# Mutating a minibinder against filamentous hemagglutinin

Target, filamentous hemagglutinin from Gammaproteobacteria (possibly a single domain): MINKVSGEISAYNSATYPKLKHDLAKQNLHNIASQDSRLAAAIKGDNGKVNFGIGNGSREEADRLGKIWVGDGARPISDGTGLVSADGTRVYRFPKEKPNTPAEFTNTGVQANFEILKDGKRVSNGHMDVTK

Starting minibinder, 70 residues: SMSPAAKKRERKAFIRLLKIVLTLAHTNMINIRGNLGPTAASRADMRRLKRIQSHARAELALQQRLLRAM

The site centered on a helical stretch of the target, including Y17, K21, L24 and N31, flanked by loops bearing I9, D72 and D87. The binder's first helix supplied most of the contacts, while its second reached target N13, L20, L24 and Q27.

All structures and outcomes here are a model's predictions, untested at the bench. Each candidate was built from and compared with the incumbent, the best design up to that point.

## N28Y

N28Y was predicted to be harmless but no improvement, so the starting design remained the incumbent. In the first helix, binder N28 had hydrogen-bonded to the backbone of target L24 and rested against target Q27. Tyrosine kept only the Q27 contact, but binder L24 and T27 gained contacts with target N28, which may have compensated.

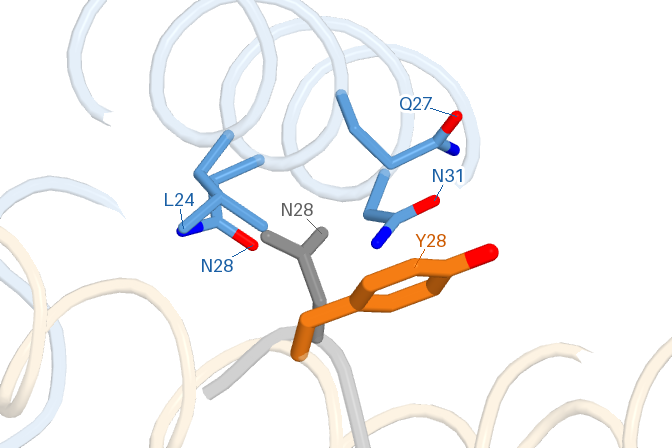
N28Y, with the old side chain in gray, the new one in orange, and target L24, Q27, N28 and N31 in blue. In every panel, a dashed line is a polar contact in that particular model; a bond that most other predictions lack is treated as absent in the text.

## N31Y

N31Y gave a predicted gain and became the incumbent. The binder's asparagine, late in the first helix, had hydrogen-bonded to target N31. Tyrosine instead lay against target N31 and Q35 and hydrogen-bonded to S34. Its ring probably helped by covering more of the target helix while carrying a hydroxyl to a more distant polar partner.

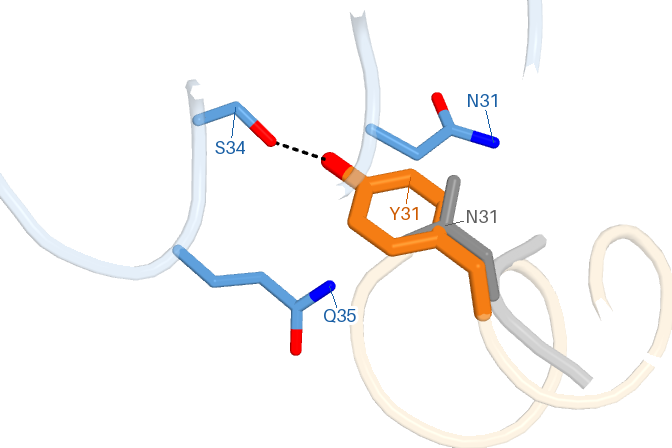
N31Y beside target N31, S34 and Q35.

## A56S

A56S made no appreciable difference in silico and was not kept. In the second helix, alanine and serine alike only grazed target Y17, and the added hydroxyl found no steady partner on the target.

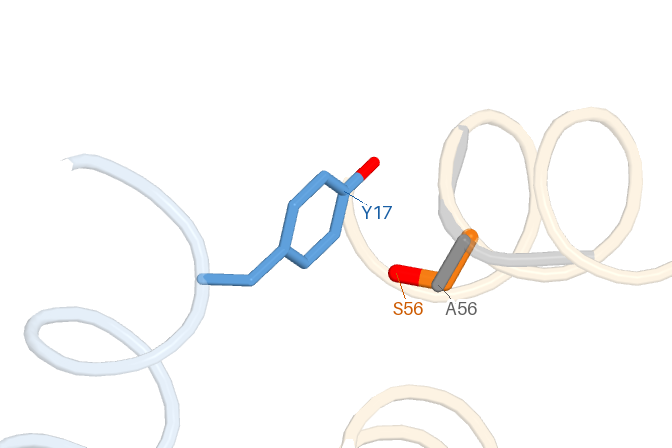
A56S near target Y17.

## L18P

L18P was predicted to be harmful and was discarded. Proline still met target Y17, as leucine had, but nearby binder E10, R11 and F14 lost contacts with target I9, G7 and Y17, respectively. Proline lacks the backbone NH that helical hydrogen bonding requires, so it may have disturbed this part of the first helix.

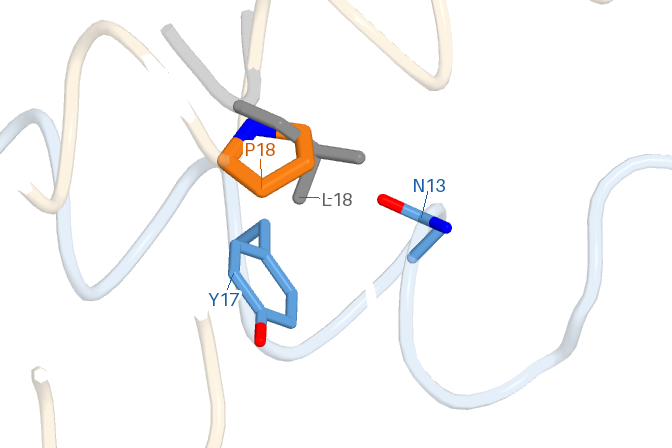
L18P with target N13 and Y17.

## F14M+Y31K

F14M+Y31K underperformed in silico, leaving the incumbent in place. Binder F14, in the first helix, had nestled among target I9, N13 and Y17, whereas methionine met target S14 in a shifted pose. Lysine retained target N31 but lost S34 and Q35. Removing either aromatic ring could have caused the decline.

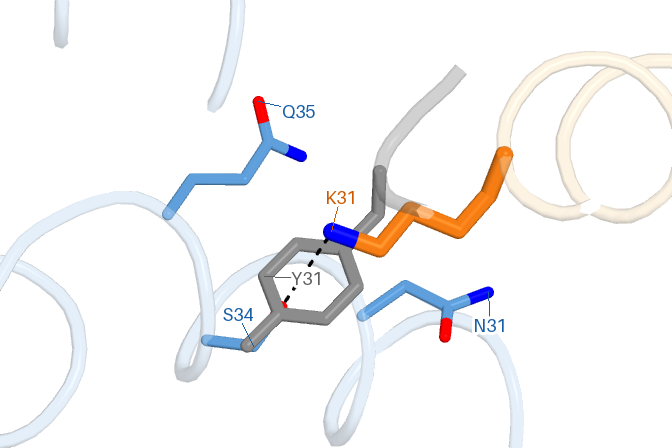
Y31K beside target N31, S34 and Q35.

## H55E

H55E was expected to leave affinity about unchanged and was not adopted. The second-helix histidine had only brushed target Y17, and glutamate was similarly loose against target Y12 and Y17. So peripheral a position apparently had room for a negative charge.

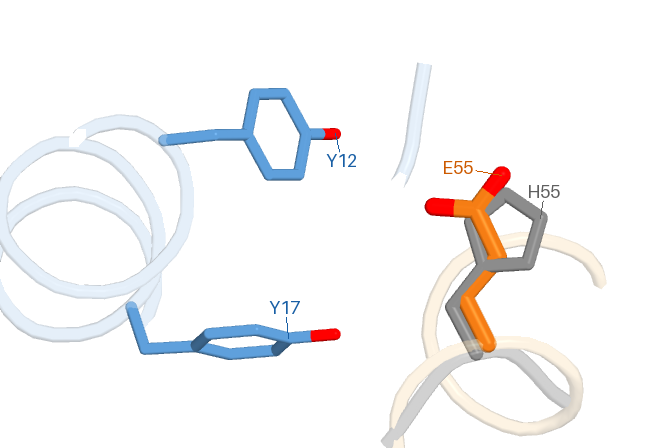
H55E near target Y12 and Y17.

## L24F+Y31N

L24F+Y31N brought a large predicted loss and was rejected. Binder L24, midway along the first helix, had sat against target K21, L24 and A25. Phenylalanine kept these contacts and reached target D87, which binder I20 no longer touched. Y31N undid the earlier gain, giving up target S34 and Q35. The size of the loss suggested that the bulky ring at 24 added a cost of its own.

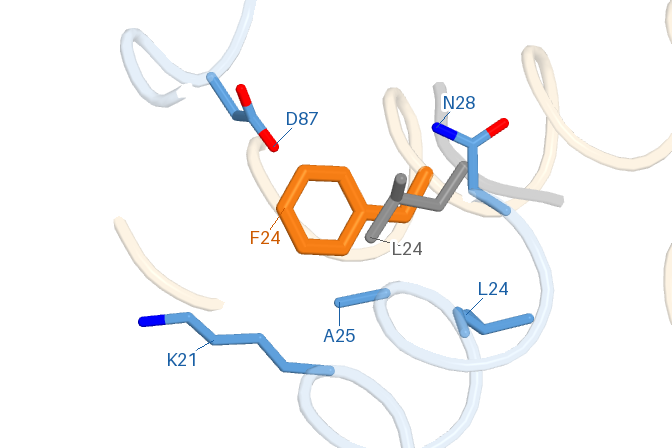
L24F among target K21, L24, A25, N28 and D87.

## V21I

With V21I, the design was about as likely to bind as before, by the model, and the incumbent stood. Isoleucine kept the first-helix valine's contacts with target Y17 and K21 and added L20. Meanwhile, binder L24 lost target K21, so the extra carbon seemed to redistribute the packing without improving it.

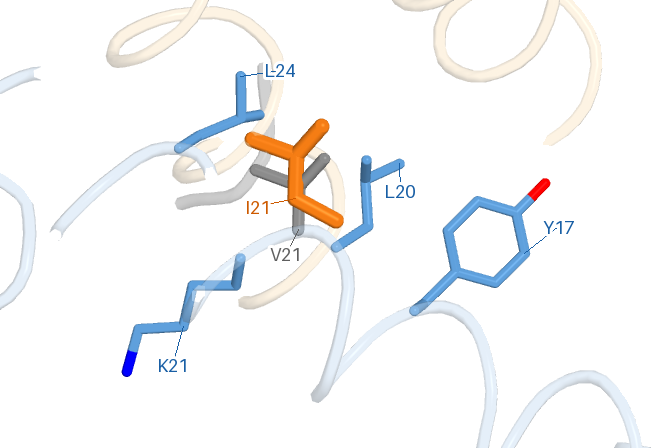
V21I with target Y17, L20, K21 and L24.

## L24Y+A56I

L24Y+A56I was expected to reduce affinity sharply and was dropped. Tyrosine kept leucine's partners and hydrogen-bonded to target D87, while isoleucine pressed against target Y17. However, binder V21, I52 and E59 lost contacts with target Y17, L24 and N13, respectively. Added bulk at either position may have unsettled the surrounding fit, a reminder to look beyond a mutation's own contacts.

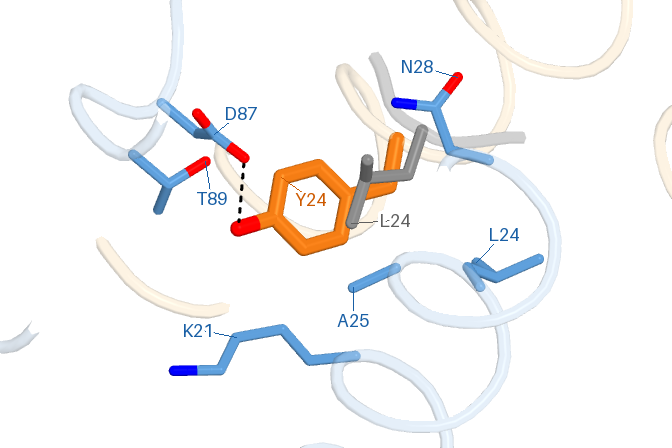
L24Y among target K21, L24, A25, N28, D87 and T89.

## H26N+D45S

H26N+D45S was predicted to be neutral and was not retained. In the first helix, asparagine replaced histidine's packing against target D72 with a hydrogen bond. In the second, serine lost aspartate's hydrogen bond to target Q27. The effects may have canceled, or both may have been small.

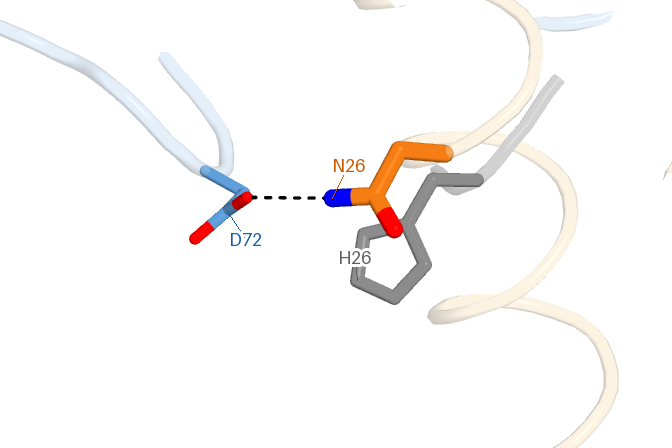
H26N next to target D72.

## R11L+Y31S

R11L+Y31S made the design less likely to bind, by the model, and was set aside. Binder R11, early in the first helix, had hydrogen-bonded to the backbone of target G7, whereas leucine made no lasting contact. The short serine touched target N31 but missed S34 and Q35. Either loss could have been responsible.

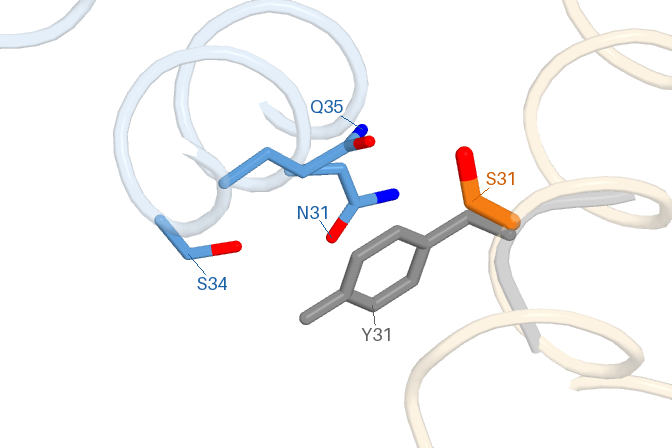
Y31S beside target N31, S34 and Q35.

## L24I+Y31L

L24I+Y31L roughly matched the incumbent in silico and did not replace it. Isoleucine kept target L24 and exchanged target K21 and A25 for N28. Leucine at 31 lost the hydrogen bond to target S34 but lay along target N31, I32 and Q35. This hinted that broad packing could substitute for tyrosine's hydroxyl, although L24I may also have compensated.

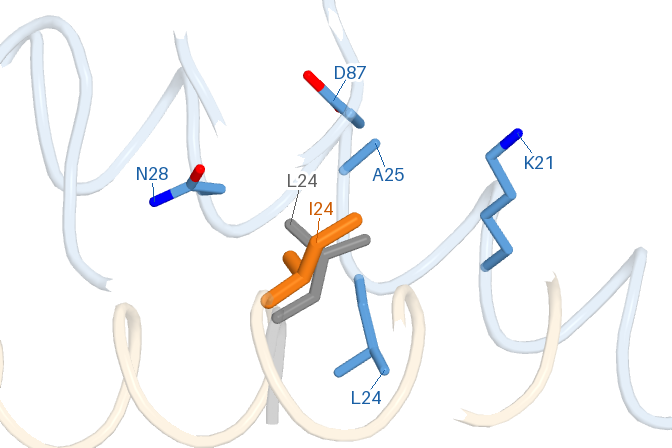
L24I among target K21, L24, A25, N28 and D87.

## L18E+R48V

L18E+R48V yielded neither a predicted gain nor a loss and was not carried forward. Glutamate preserved leucine's contact with target Y17, but the pose shifted. Where binder R48 in the second helix had hydrogen-bonded to target Q27, valine met the hydrophobic target residues I2, V5 and I9. New second-helix contacts may have offset those the first helix lost with target G7 and I9.

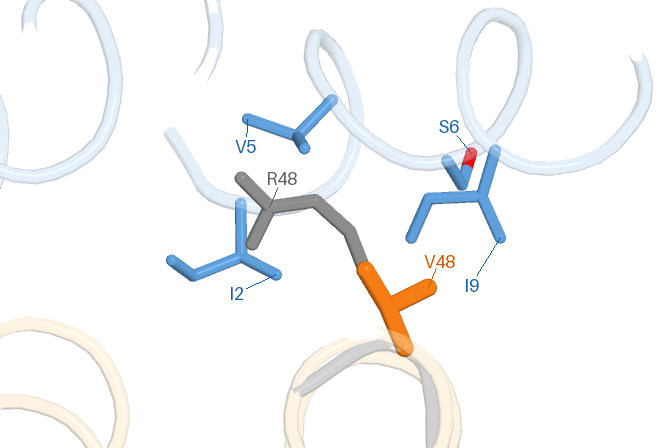
R48V, with the old binder laid onto the new pose, near target I2, V5, S6 and I9.

## Y31E

Y31E was predicted to be very harmful and was rejected. Glutamate still touched target N31 but lost tyrosine's packing against Q35 and hydrogen bond to S34. As a lone mutation, it showed how sensitive this position was. Beyond the lost contacts, partly burying an unpaired charge may have been costly.

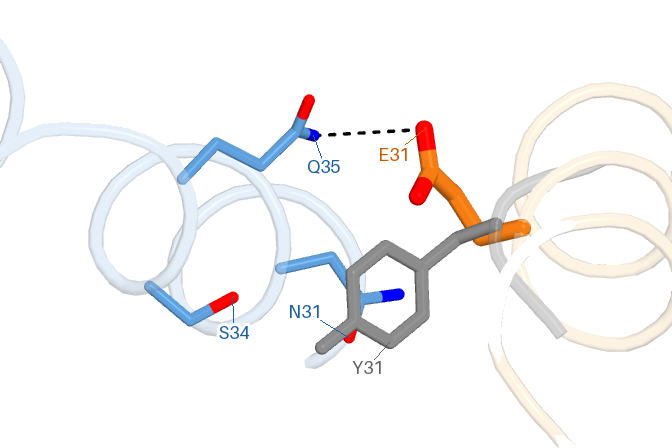
Y31E beside target N31, S34 and Q35.

## I30K+L66I

I30K+L66I outperformed the incumbent in silico and took its place. Binder I30, in the first helix, had scarcely reached target D72, whereas lysine formed a salt bridge with that acidic loop residue. Near the end of the second helix, L66I traded packing against target G7 for a glancing contact with S6. The charge pair was the more plausible source of the gain, but neither mutation was tried alone.

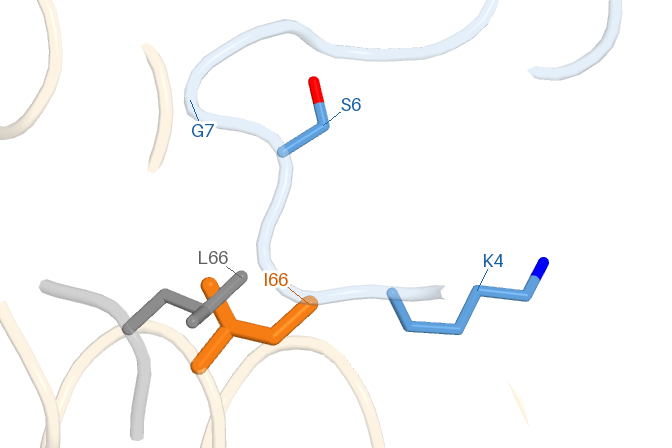
L66I near target K4, S6 and G7.

## T27N

T27N was expected to enhance affinity and was kept. The first-helix threonine had hydrogen-bonded to target D72. Asparagine bonded to that residue's backbone and settled against target G71 and D72, while binder H26 gained a hydrogen bond to D72 and binder T23 regained target A86. The longer amide side chain probably fitted this loop better.

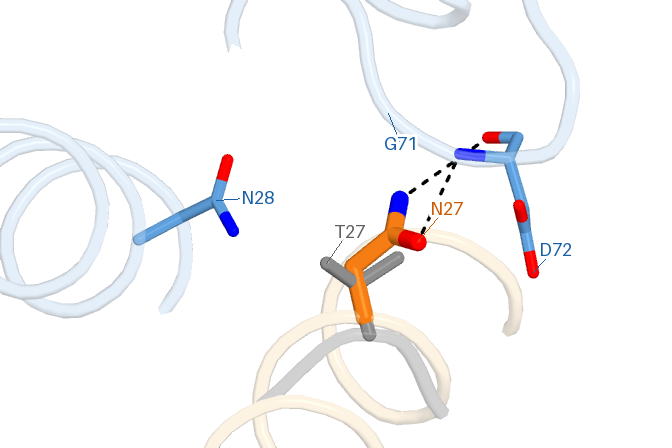
T27N with target N28, G71 and D72.

## The resulting design

The best design overall carried T27N+I30K+N31Y+L66I and far outperformed the start in silico, with a confidently predicted interface.

Its sequence: SMSPAAKKRERKAFIRLLKIVLTLAHNNMKYIRGNLGPTAASRADMRRLKRIQSHARAELALQQRILRAM

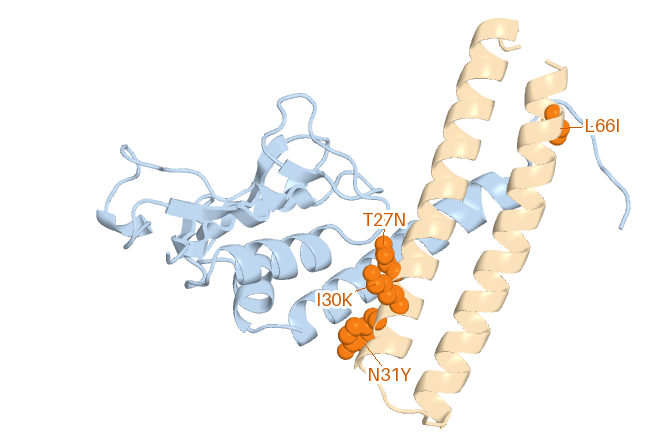
The whole final complex, with the target in pale blue, the binder in pale orange, and side chains that differ from the start as orange spheres.

## What this target wants from a binder

The predictions favored a hydrophobic first-helix face, with binder F14, L17, L18, V21 and L24 running along the target helix around Y17, K21 and L24, supported by binder I52. At binder position 31 they preferred a large, uncharged side chain reaching target Q35. Tyrosine had the clearest support, and leucine was a possible alternative. Facing the target's D72 loop, they favored polar partners: asparagine at 27 and, probably, lysine at 30. Binder positions 21, 55 and 56 tolerated V21I, H55E and A56S without benefit.

The predictions argued against proline at binder position 18 and, strongly, glutamate at 31. On the less certain evidence of paired mutations, they also disfavored aromatic rings at 24, lysine or serine at 31, and giving up the contacts of binder R11 or F14.